Student: The target is endoribonuclease YbeY: MTRGPIFLNVGISYGLPRTKLPAAVSFRKWVAATLQGRIRKADLAIRIVDEKEGRALNYHYRNKDYATNVLSFPAQLPEPLPKALKIPLLGDIVMCAPVIAREAAEQGKSLSAHYAHLTVHGTLHLLGWNHEDHQEADAMEQLEREILANLGISDPYLEEY

The starting nanobody, numbered sequentially along its chain, is: QVQLQESGGGLVQAGDSLRLSCTTSGSNFRSFRFGWFRQAPGEEREFGASISIVGSTYYADSVKGRFTISRDNAKNTVYLQMNSLKAEDTAVYYCAAVDMAEGRSGPPPKYWGQGTQVTVSS

Here is the predicted structure of the unmutated complex.
């Protein structure tokens, strides 16, 4: 069995009170599960934001004036990079806590399960996965189901069947 | 037109501290990821530190713990605080930026400053 990441550095930054947010160890677990068997070394950051910051970031990054649940910012550092870095930088994930909480409530999901899914989703985007066409969307969703199943989390795409 | 202007370089003694600044003009500073790179004589330019659009920082092992990158979005300025300087830190230091905004055709624009000399004597 291939070991998980040897060197995983996940920086967690909370832009609002942490009382109802997942602990840093949970985010690290979800990222590690996503990287298992794919990459052995990684550095990335997760920032949890309020709706004001989430709206501002989505506006400046995507020119859309509303907060979205998750944004992924792949690492795009100026060259040259690899010689000075021992661990590949994947990028940043921004998660908007109020949006995620509303979605979890609307979808009848636990808050933890919804954060786990969105963390897996955002991490896959940093690895270069996307869902711009039907084939890519199907492949990415299937991979998310597999990763979440290994974490003991119900299929987010099965809905209420 | 985006321009990056470094300042704060100079001659210092080993063990001293120095703070570099990089100011940005002509664009939306908040959409940029920034980095500090350096090039010693006869060497290739190497990565030192970077800061993302959300303030996440990343460092080369050779400077980790001694250098701190930061950004002030209100002043359109990125800083490199360099502490416990060593002779090996002697180099031209370059500020660099990548515009992370979506919706562009082709690769994200990249910008470099002209560099500022830092010389650390024993």

Tutor: All structures and binding outcomes here are computed by a model, not measured.

Student: What does M100I in the nanobody's CDR3 do?

Tutor: It scores below the starting design, which remains the parent. M100 rests against target Q76, and with isoleucine the model finds no reliable binding arrangement. A flexible, unbranched side chain may fit better here.

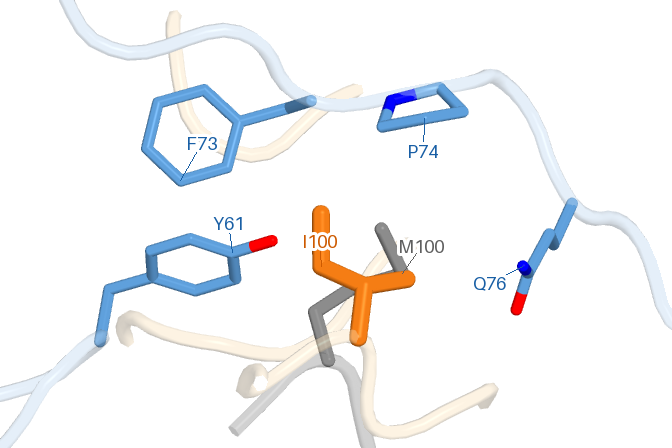
M100I with target Y61, F73, P74 and Q76, showing the old side chain in gray, the new in orange and target residues in blue. The close-ups each come from a single predicted structure, whose polar contacts are dashed; the description keeps to bonds found in a majority of the models.

Student: What about N28R in CDR1 with S50K in CDR2?

Tutor: Predicted affinity is far lower, so both are dropped. In the parent, N28 grazes target H60 and S50 lies against target L77. With two long, positive side chains there, the complex becomes uncertain, and neither mutation can be blamed alone.

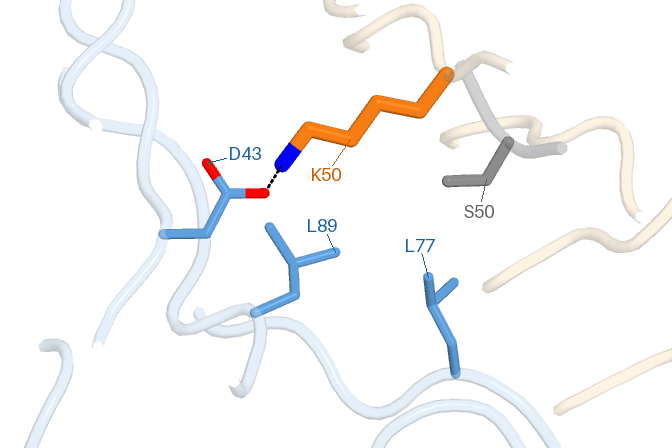
S50K beside target D43, L77 and L89.

Student: And P108G in CDR3?

Tutor: This design scores far below the parent and is set aside. Proline contacts target Q76, while the glycine version cannot be placed with confidence. Glycine may loosen the loop as well as removing that contact.

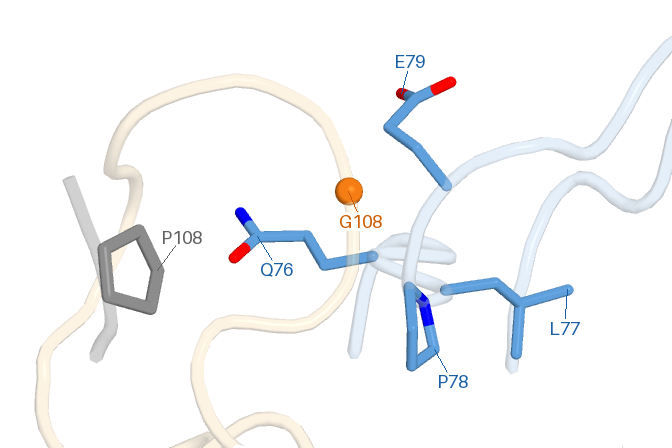
P108G laid onto the earlier design's pose, with target Q76, L77, P78 and E79.

Student: How does E102D, also in CDR3, fare?

Tutor: It scores about level with the parent, which stays. The shorter aspartate keeps the backbone hydrogen bond to target Y61 and the packing against Y61 and R62. It loses the salt bridge to R62, which suggests that bridge contributes little.

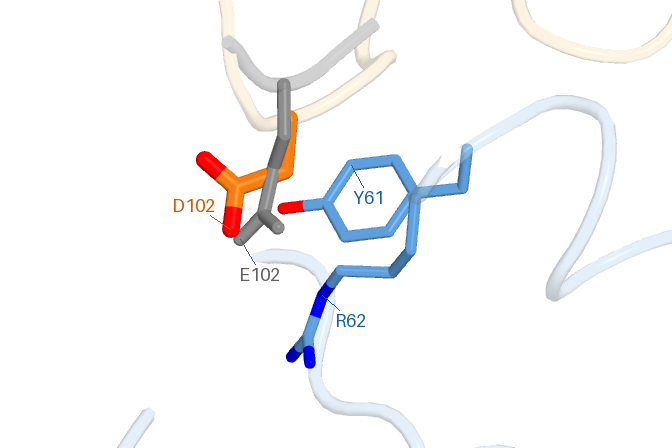
E102D near target Y61 and R62.

Student: What happens with R33Q in CDR1 plus P108H in CDR3?

Tutor: Predicted affinity is higher, and this becomes the parent. R33 touches target L77 and forms a salt bridge with D92, whereas glutamine hydrogen-bonds to the target backbone at P74 and Q76. Histidine preserves proline's contact with Q76, though binder E102 loses its backbone bond to target Y61. An amide plausibly suits the exposed loop backbone, but the two mutations share the result.

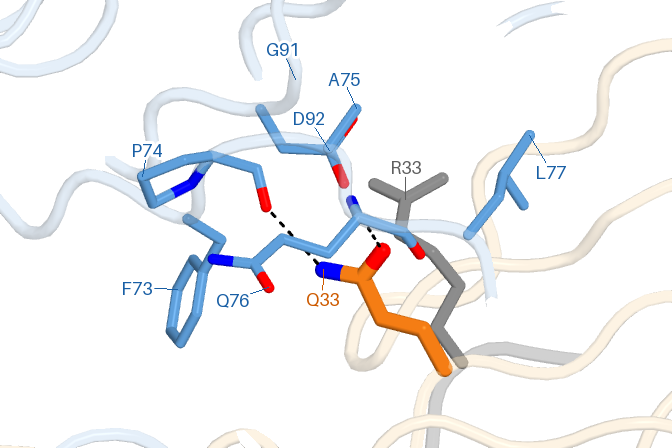
R33Q with the target stretch F73 to L77, plus G91 and D92.

Student: And Y58R in CDR2?

Tutor: By the model, it is far more likely to bind, so it is carried forward. Tyrosine lies against target D43 and L89. Arginine keeps the L89 contact and makes a salt bridge with D43. That charge pairing probably drives the gain, even as binder S56 loses its hydrogen bond to target D92.

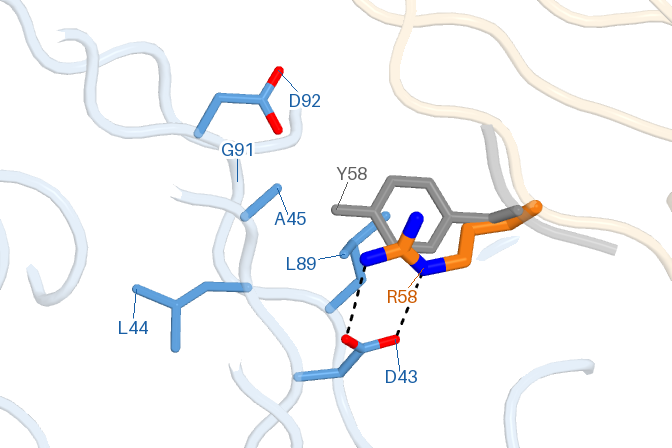
Y58R among target residues including D43, L89 and D92.

Student: What does nearby S56T do?

Tutor: It scores below the parent, so serine stays. Serine only brushes target A45 and D92, while threonine, with its extra methyl, settles against A45. Elsewhere, binder F37 loses target L81 and binder M100 loses target P74, but other contacts form, so the cause is unclear.

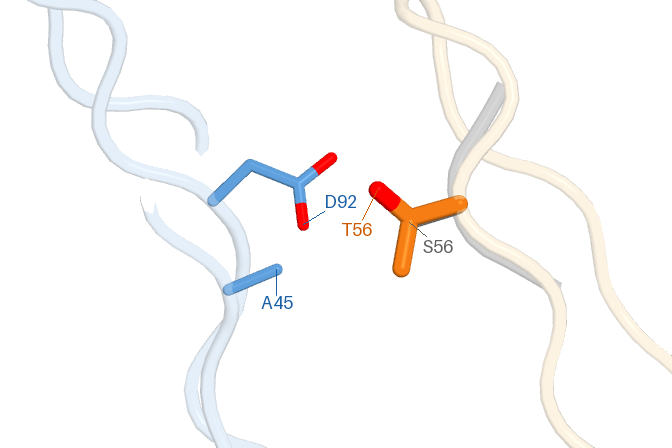
S56T beside target A45 and D92.

Student: How about S52I in the same loop?

Tutor: Predicted affinity is much lower, and the parent is unchanged. Serine hydrogen-bonds to target D92, whereas isoleucine presses against G91 and D92. Putting a branched hydrocarbon against a carboxylate, with no bond to offer it, is probably costly.

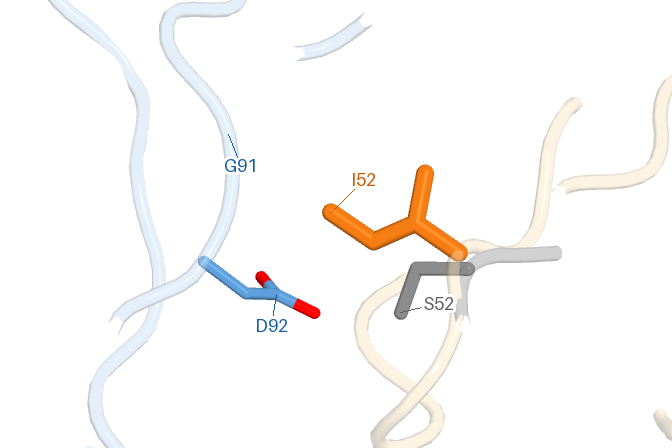
S52I with target G91 and D92.

Student: What if Q33M is combined with the reversal R58Y?

Tutor: The pair scores below the parent and is not kept. Methionine loses glutamine's bonds to the target backbone and only skims Q76 to P78. Tyrosine gains contact with target L85 and a backbone bond to I87, but gives up the D43 salt bridge. The earlier Y58R result points to that bridge, while methionine's own effect is unresolved.

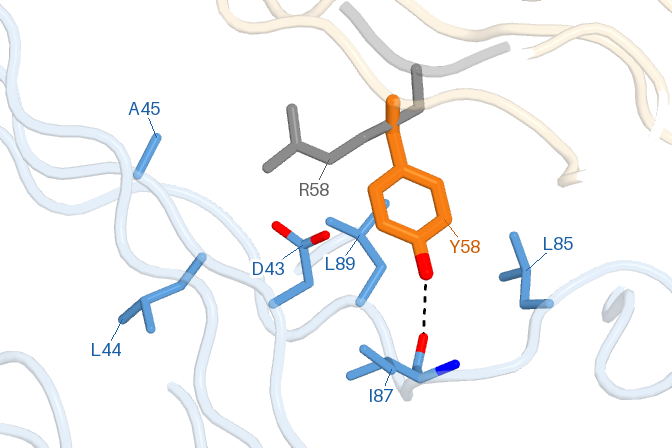
R58Y among target residues including D43, L85, I87 and L89.

Student: And S52Y in CDR2 with K110A in CDR3?

Tutor: This design scores above the parent and replaces it. Tyrosine trades the hydrogen bond to target D92 for packing against L77 and L89, while binder S56 regains its bond to D92. Alanine touches target P78, as lysine does. So the S52 bond is dispensable here. Tyrosine may differ from isoleucine by reaching the leucines, though K110A could also contribute.

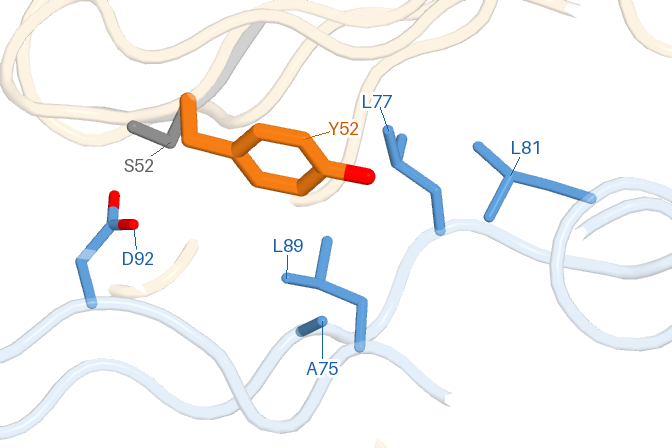
S52Y with target A75, L77, L81, L89 and D92.

Student: What comes of S31Q in CDR1 with A97V in CDR3?

Tutor: The model rates it far less likely to bind, so neither is retained. In the parent, S31 sits against target Y61 and A97 just reaches target L77. Both mutations add bulk, perhaps too much, but there is no dependable pose to show which matters.

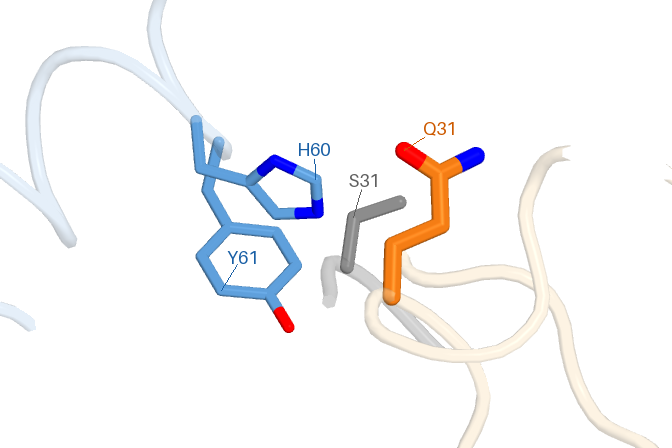
S31Q near target H60 and Y61.

Student: What about S56D in CDR2?

Tutor: It scores far below the parent and is discarded. Serine now hydrogen-bonds to target D92. Aspartate instead leans on A45 and brings its negative charge close to D92, so repulsion likely replaces a favorable bond.

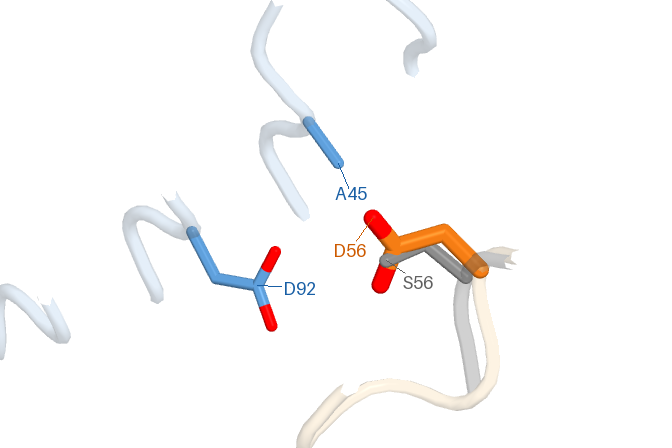
S56D beside target A45 and D92.

Student: And S50Y in that loop?

Tutor: Predicted affinity is far lower, so S50 remains. Serine lightly touches target L77 and L81, while tyrosine packs against A75, L77 and L89. Meanwhile, binder Q33 loses target L77, and binder F37 loses target P80 and L81. The ring may disrupt its neighbors' packing, and a need for a small residue would also fit the design containing S50K.

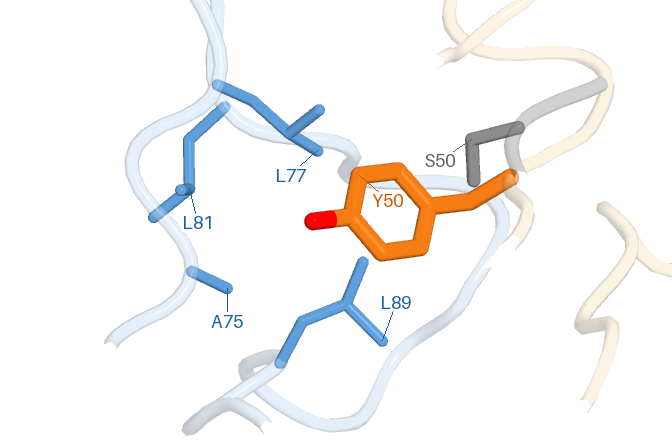
S50Y with target A75, L77, L81 and L89.

Student: What does G103A in CDR3 do?

Tutor: It scores above the parent and is adopted. Glycine has no consistent target contact, and alanine only grazes target Q76. Around it, binder A101 gains target Y61 and binder R104 gains Y61 and R62, while binder E102 loses its bonds to both. The benefit may come from reshaping the loop.

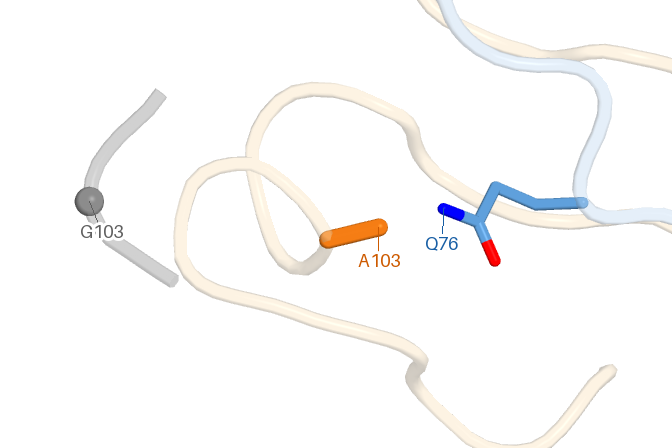
G103A near target Q76, with the old binder laid onto the new pose.

Student: How about V54W in CDR2 with M100N in CDR3?

Tutor: Binding is far less likely, by the model, and the parent stands. V54 contacts target R47 and D92 and bonds to D92 through its backbone. M100 nestles among target Y61, F73, P74 and Q76. The mutant has no trustworthy pose. Tryptophan may be too large and asparagine too short and polar, but their effects cannot be separated.

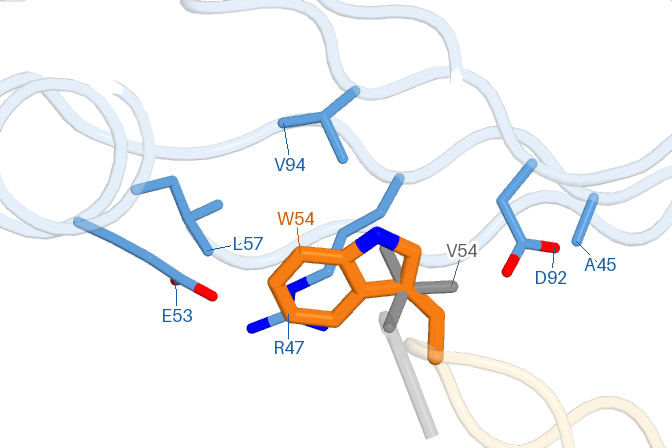
V54W among target residues including R47, L57, D92 and V94.

Student: Which design is best overall?

Tutor: The one carrying R33Q, S52Y, Y58R, G103A, P108H and K110A. Its predicted affinity is far higher than the starting design's, and its interface is modelled with confidence: QVQLQESGGGLVQAGDSLRLSCTTSGSNFRSFQFGWFRQAPGEEREFGASIYIVGSTRYADSVKGRFTISRDNAKNTVYLQMNSLKAEDTAVYYCAAVDMAEARSGPHPAYWGQGTQVTVSS

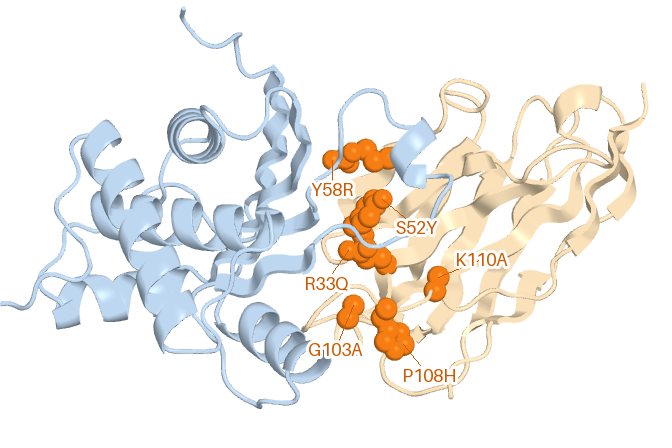
The whole final complex, with the target in pale blue, the binder in pale orange and side chains that differ from the start as orange spheres.

Student: What does this target want from a binder?

Tutor: The predictions most clearly favor arginine at binder position 58, opposite target D43. Target D92 takes hydrogen bonds from binder S56 and the backbone of I53 and V54. The best design also has an amide at 33 for the target backbone at P74 and Q76, and an aromatic ring at 52 for target L77 and L89, though each arrives with a second mutation.

Nonpolar packing carries much of the rest. Binder F37, F47 and W112 cover the target around P78 to L81, V54 meets target R47, and flexible M100 fits beside target Y61 and F73. In CDR3, alanine is favored over glycine at 103.

In the binder, the predictions argue against bulk at 50, isoleucine at 52 or 100, threonine or negative charge at 56, and glycine at 108. More tentatively, from paired mutations, they favor keeping 31, 54 and 97 compact.